The target is a bacterial DUF4926 domain-containing protein.

Target sequence: MKMFDVVASLQDLPQQQVVKGQVGTVVEELDNDHVLVEFADVNGVAYAIATIPMGQLMKLKHAPA

Starting nanobody, numbered sequentially along the chain: QVQLQESGGGLVQAGGSLRLSCAASEHLDRFIFLGWFRQAPGKEREFVAAITVPRGRGYYADSVKGRFTISRDNAKRTQYLQMSSLKPEDTAVYYCAATDRLVNLLRPENYNYWGQGTQVTVSS

Predicted structure:
């Protein structure tokens, strides 16, 4: 996974306040196994900027609008 | 024990600038996130800014984007919050925080080290 990848959470992550299927953007690569992901609501306000193991994410094919 | 101490708070006129400092008793490399939160009377503590220690990237609440800048100086074991274009709505007690946990940086409950707070008052 790389910076600015669009990803979905594969599981509920309660400590990160992320629910399975929520979509976010990778904003930082923290180490070999973890990325920082920003999840924003419909108004673009971030509700989580969370460390997530890469194995808990699915990279999405999403063209910019 | 990790200790954090804020300084630099005070009274400033609207439109003014202020720099807050937060000195740590330990090397900053032991943390993953460093942050600032603020609390106005009668309100809950709210996120202001955070910086990741590995890459040094800053993340900001929408209400302060473009006006506040978080930074750190590893040699001085100090993080900073540069505040510009201050508004009366920025009046609050500002708390520095740090955590060594890999969690959500927006949430105050994810930070396990806190300073005592410094008052910032912005007059109109």
């Amino acid at each position: 996974m790389k910076m600015f990848d669009v990803v979905a959470s594969l599981q509920d992550l309660p400590q990160q306040q992320v629910v399975k299927g929520q979509v976010g953007t990778v904003v930082e690569e923290l180490d070999n196994d973890h990325v920082l992901v920003e999840f924003a609501d419909v108004n673009g306000v971030a509700y989580a900027i969370a460390t997530i193991p890469m194995g808990q994410l699915m990279k999405l094919k999403h063209a910019p609008a | 024990q990790v200790q954090l101490q804020e300084s630099g708070g005070g009274l400033v006129q609207a439109g003014g600038s202020l720099r807050l400092s937060c000195a740590a008793s330990e090397h900053l490399d032991r943390f993953i996130f460093l942050g600032w939160f603020r609390q106005a009377p009668g309100k809950e503590r709210e996120f202001v800014a955070a910086i990741t220690v590995p890459r040094g990237r800053g993340y900001y609440a929408d209400s302060v984007k473009g006006r506040f800048t978080i930074s750190r100086d590893n040699a001085k074991r100090t993080q900073y919050l540069q505040m510009s274009s201050l508004k009366p709505e920025d009046t609050a007690v500002y708390y520095c925080a740090a955590t060594d946990r890999l969690v959500n940086l927006l949430r105050p409950e994810n930070y396990n080290y806190w300073g005592q707070g410094t008052q910032v008052t912005v007059s109109s």

All structures and changes in binding described here were computed from models of the interface, and none was measured.

## Round 1: position 107

The first replacement was R to F at position 107, in the binder's CDR3, where the arginine lay against target Q17. Predicted affinity fell, and the starting design remained the baseline. The phenylalanine still touched Q17, so the contacts do not explain the drop, though an aromatic ring may suit this polar neighbor less well.

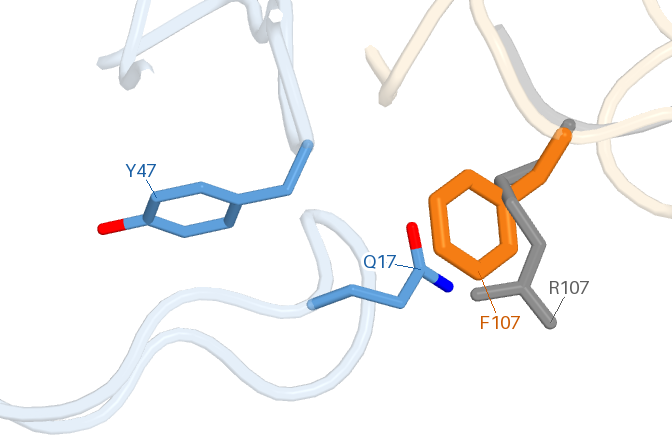
R to F at position 107 near target Q17 and Y47, with the old side chain gray, the new one orange and target residues blue. Dashes in these pictures mark polar contacts in a single prediction; a bond that most other predictions lack is treated as absent in the text.

## Round 2: position 104

Next came N to H at position 104 in CDR3. The asparagine touched target Q16 and A48 and hydrogen-bonded to Q17 and the backbone of Q16 and I49. Predicted affinity was far lower, and N104 stayed. The variant could not be placed reliably on the target; perhaps a ring is too bulky for such closely spaced polar partners.

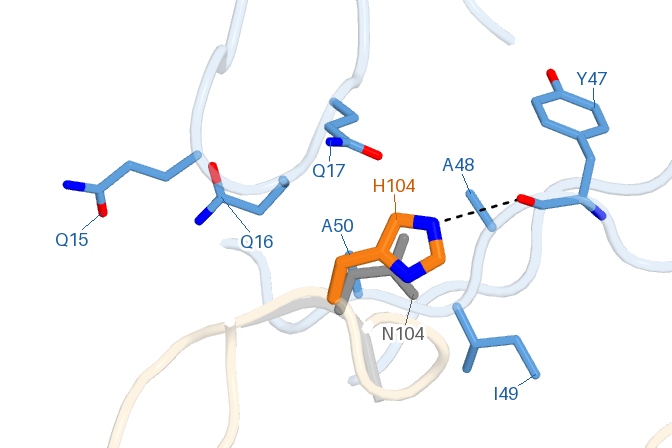
N to H at position 104, with target Q15 to Q17 and Y47 to A50.

## Round 3: position 57

In CDR2, R to K at position 57 changed a side chain resting against target E28. The replacement was predicted to be neutral and was not adopted. The lysine gave up that contact and hydrogen-bonded to the backbone of target V27, apparently an even trade between long, positively charged residues.

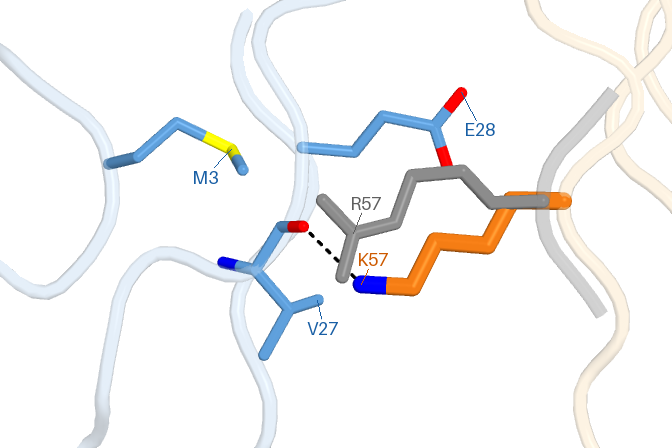
R to K at position 57, with target M3, V27 and E28.

## Round 4: position 105

The replacement L to M at position 105 involved a CDR3 leucine that sat against target L36 and I49 and made a main-chain hydrogen bond with the I49 backbone. Predicted affinity rose, and M105 entered the baseline. The contacts were unchanged and offer no direct explanation, but the longer, more flexible methionine may fit this hydrophobic patch more closely.

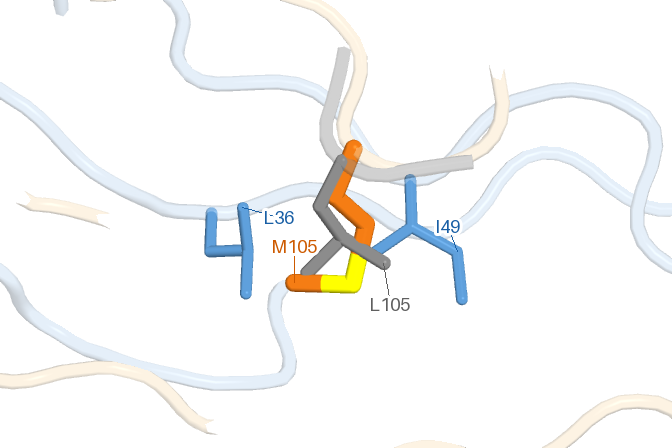
L to M at position 105, with target L36 and I49.

## Round 5: position 102

Also in CDR3, L to N at position 102 exchanged a leucine that leaned on target H34 and T51. This was predicted to be beneficial, and N102 was carried forward alongside M105.

The asparagine kept the T51 contact and hydrogen-bonded to H34, while its backbone bonded to target Q16. Binder N104 switched a hydrogen bond from the backbone of target Q16 to that of Y47, and binder N110 gained one to target Q17. A compact amide probably suits these polar surroundings, although the loop's adjustment may share the credit.

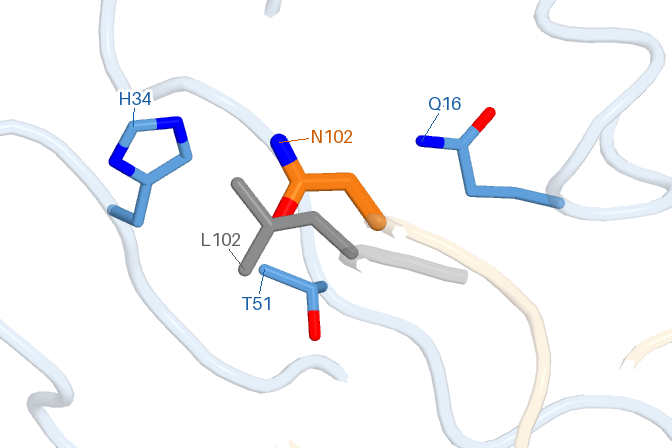
L to N at position 102, with target Q16, H34 and T51.

## Round 6: position 106

With L to T at position 106, the round turned to a CDR3 leucine lying along target A46, Y47, A48 and I49. Predicted affinity fell sharply, so the leucine was retained. The threonine reached only I49, and binder N104 lost its bond to the target's Y47 backbone. A short, polar side chain likely leaves too much of this nonpolar stretch uncovered.

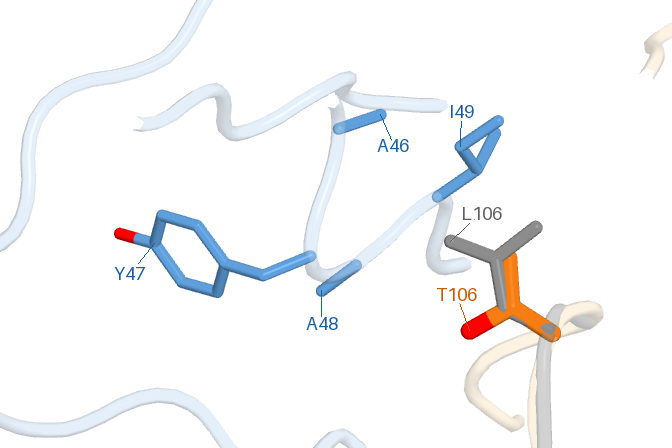
L to T at position 106, with target A46 to I49.

## Round 7: position 55

Back in CDR2 came R to L at position 55. In the baseline, this arginine touched target E28 and hydrogen-bonded to the backbone of E29. The variant scored below the baseline in predicted affinity and was dropped. Leucine still met E28, but its side chain cannot donate a hydrogen bond, and losing the link to E29 was the likely cost.

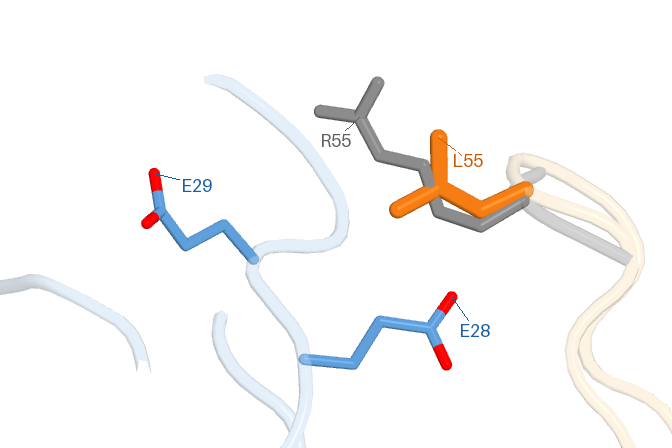
R to L at position 55, with target E28 and E29.

## Round 8: position 104

This round tested N to I at position 104. The asparagine now hydrogen-bonded to target Q17 and the backbone of Y47 and I49, while touching Q16 and A48. The replacement was predicted to be strongly deleterious and was discarded. As with histidine, no trustworthy arrangement of the complex emerged. A branched hydrocarbon presumably cannot satisfy the polar groups that the amide engaged.

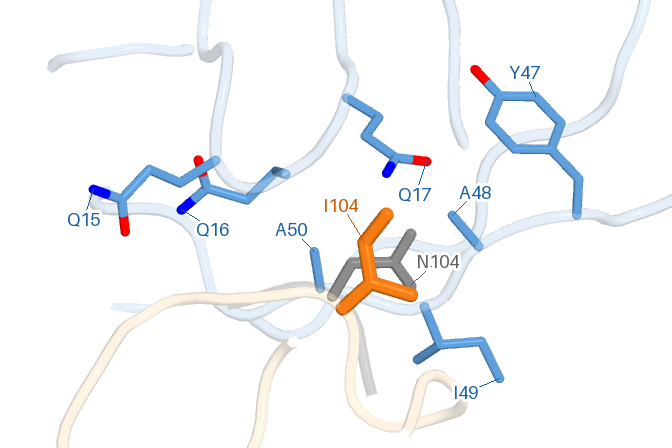
N to I at position 104, with target Q15 to Q17 and Y47 to A50.

## Round 9: position 59

The CDR2 replacement Y to N at position 59 concerned a tyrosine that covered target V27, L36 and I49 and hydrogen-bonded to E28. Predicted affinity was lower, leaving the baseline unchanged.

The asparagine only grazed L36 and I49 and no longer engaged V27 or E28. Binder F33 and N102 made new contacts with target T51, as did binder R57 with target V27, but these apparently could not make up for the tyrosine's reach.

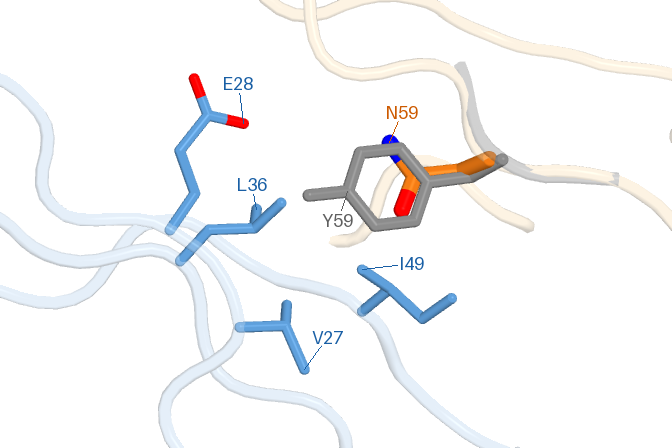
Y to N at position 59, with target V27, E28, L36 and I49.

## Round 10: position 55

The arginine touching target E28 and bonded to the E29 backbone was changed again, by R to N at position 55. Predicted affinity was higher, and N55 joined N102 and M105 in the baseline.

The asparagine preserved both interactions and added a hydrogen bond to E28, while binder I32 came into contact with target T51. Taken with the leucine result, this suggests that well-placed hydrogen bonds matter more here than positive charge, even beside acidic residues.

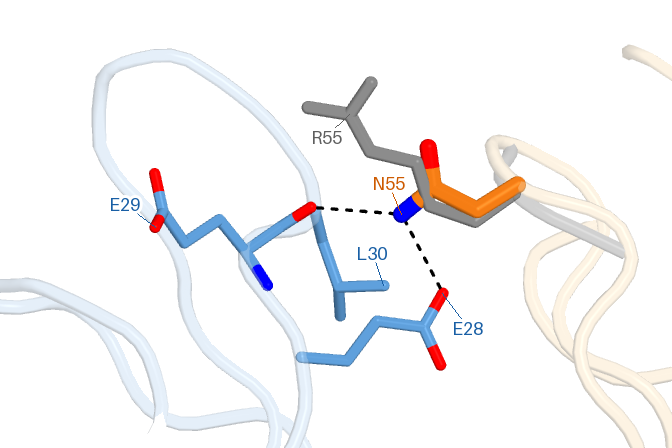
R to N at position 55, with target E28, E29 and L30.

## Round 11: position 102

The replacement N to G at position 102 removed a side chain that hydrogen-bonded to target H34 and touched T51; the residue's backbone had bonded to Q16. Predicted affinity fell, and N102 was kept.

Glycine made only a backbone hydrogen bond to T51. Binder V103 picked up target Q15 and binder N104 regained the Q16 backbone, but binder I32 and N110 lost their links to target T51 and Q17, respectively. The asparagine probably helps position the loop as well as engaging H34.

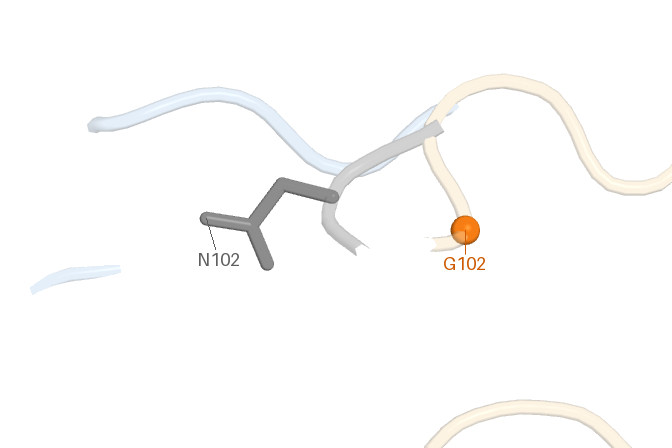
N to G at position 102, with the old binder laid onto the new pose and no target residue close enough to draw.

## Round 12: position 102

Next was N to E at position 102, again starting from the asparagine that contacted target Q16, H34 and T51. This design scored below the baseline in predicted affinity and was set aside. The glutamate kept the same interactions and also lay against H34, so lost contacts were not the explanation. Its extra length, or a negative charge near the target's acidic residues, may have been unfavorable.

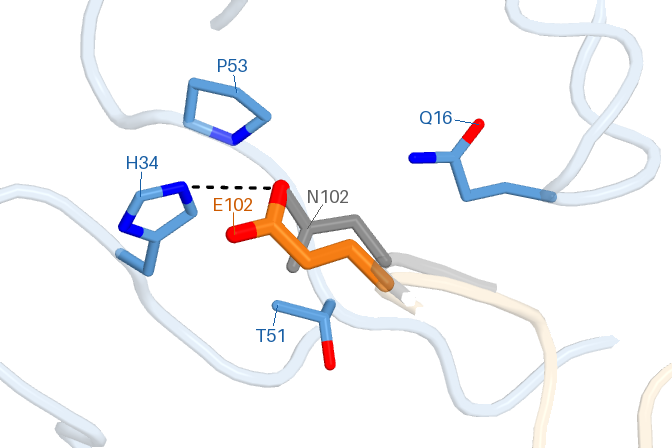
N to E at position 102, with target Q16, H34, T51 and P53.

## Round 13: position 105

The replacement M to A at position 105 shortened the side chain lying on target L36 and I49. Predicted affinity was much lower, and the methionine stayed.

The main-chain bond to I49 survived, but both side-chain contacts vanished. Around target T51, binder F33, N102 and V103 gained interactions while I32 lost its contact. Alanine most likely left a gap over the hydrophobic patch that leucine filled adequately and methionine filled better.

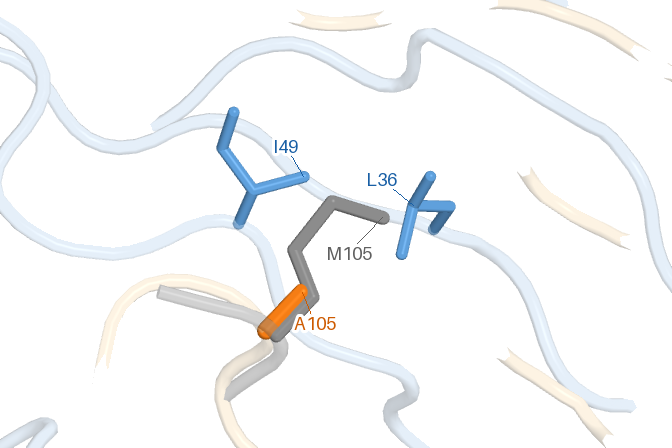
M to A at position 105, with target L36 and I49.

## Round 14: position 59

With Y to F at position 59, the binder lost just the hydroxyl of the tyrosine that covered target V27, L36 and I49 and bonded to E28. The replacement was predicted to be deleterious and was not kept. The ring held all its hydrophobic contacts, and only the E28 hydrogen bond disappeared. That bond therefore seems to contribute in its own right, and its loss may also explain part of the asparagine result.

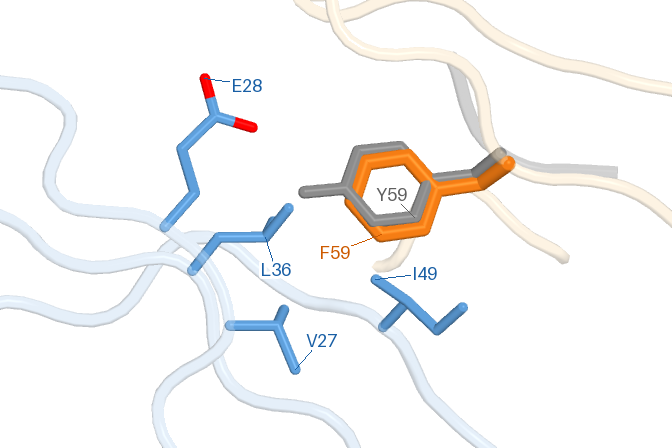
Y to F at position 59, with target V27, E28, L36 and I49.

## Round 15: position 52

In CDR2, T to V at position 52 swapped a hydroxyl for a methyl group. The threonine hydrogen-bonded to target E28 and sat against E28 and L30. Predicted affinity fell steeply, so T52 remained.

The valine lost E28 and only brushed target L30 and L36. Binder N55 lost its close packing with E28 and its bond to the E29 backbone, and contacts around target T51 were reshuffled. A new salt bridge from binder R57 to E28 did not compensate. Since valine and threonine are similar in shape, the hydroxyl probably anchors this part of the loop.

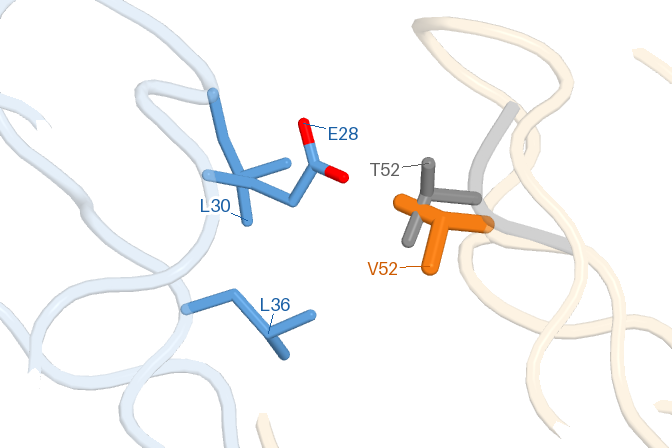
T to V at position 52, with target E28, L30 and L36.

## Round 16: position 104

The replacement N to D at position 104 put a carboxylate in place of the amide that touched target Q16 and A48 and bonded to Q17 and the Y47 and I49 backbone. The variant scored below the baseline in predicted affinity and was rejected.

The aspartate retained only A48 and the bond to I49, although binder R107 gained a hydrogen bond to target Q17. Matching asparagine's shape may explain why it fared less badly than histidine or isoleucine, but its charged side chain can only accept hydrogen bonds, whereas the amide also donates them.

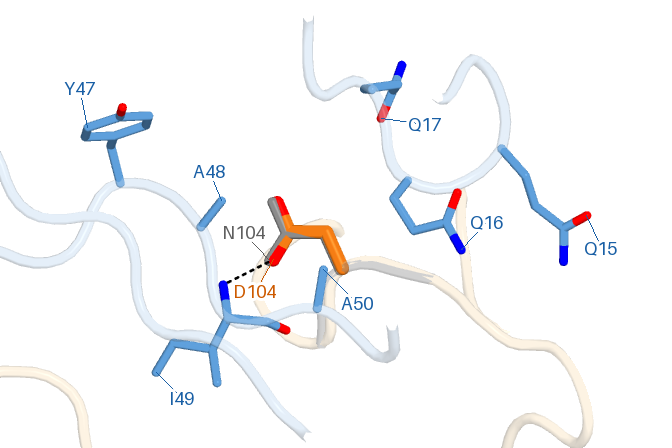
N to D at position 104, with target Q15 to Q17 and Y47 to A50.

## Round 17: position 33

In CDR1, F to Y at position 33 added a hydroxyl to a ring resting on target L36. Predicted affinity was essentially unchanged, and the baseline kept F33. The tyrosine held L36 and hydrogen-bonded to target T51 and its backbone, but binder V103 lost its main-chain bond to T51. The gain and loss plausibly cancelled.

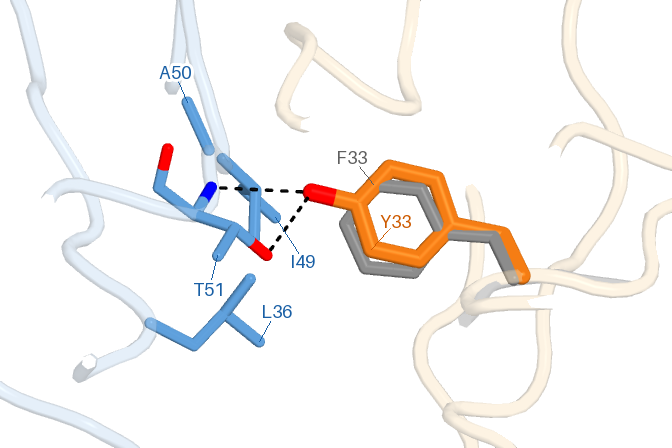
F to Y at position 33, with target L36, I49, A50 and T51.

## What the target wants

The best design was the baseline from round 10, combining R to N at position 55, L to N at position 102 and L to M at position 105. Its predicted affinity was far higher than that of the starting nanobody, and its interface was modelled with confidence.

Final sequence: QVQLQESGGGLVQAGGSLRLSCAASEHLDRFIFLGWFRQAPGKEREFVAAITVPNGRGYYADSVKGRFTISRDNAKRTQYLQMSSLKPEDTAVYYCAATDRNVNMLRPENYNYWGQGTQVTVSS

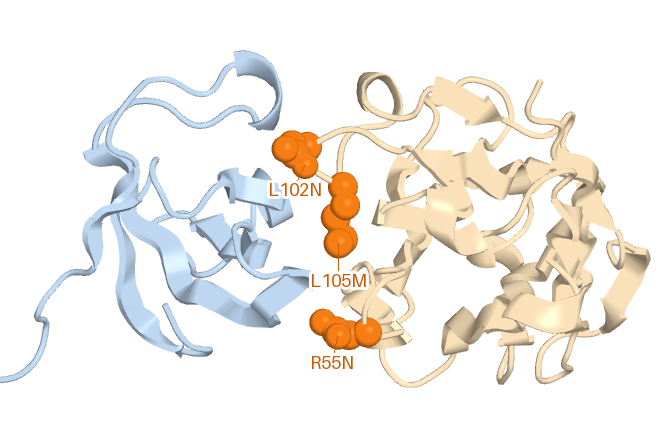
The final complex, with the target pale blue, the binder pale orange and side chains that differ from the start as orange spheres.

The predictions favor a CDR3 that runs along the target's Y47 to T51 strand, with main-chain hydrogen bonds from binder positions 103 and 105. Sizeable hydrophobic side chains do best beside those bonds: methionine at 105 over target L36 and I49, and leucine at 106 along target A46 to I49. Binder positions 102 and 104 favor compact, neutral amides facing target Q16, Q17, H34 and the strand's backbone.

In CDR2, the models favor hydrogen-bond donors around target E28, namely binder T52, N55 and Y59, with the tyrosine ring also covering the hydrophobic patch. Binder position 57 tolerates arginine or lysine, position 33 tolerates phenylalanine or tyrosine, and position 107 prefers arginine to phenylalanine.

The predictions argue against shrinking binder residues 105 or 106, removing the hydroxyl at 52 or 59, putting leucine at 55, or trading the amides at 102 and 104 for acidic or nonpolar residues. Bulkier side chains at 104 look especially costly.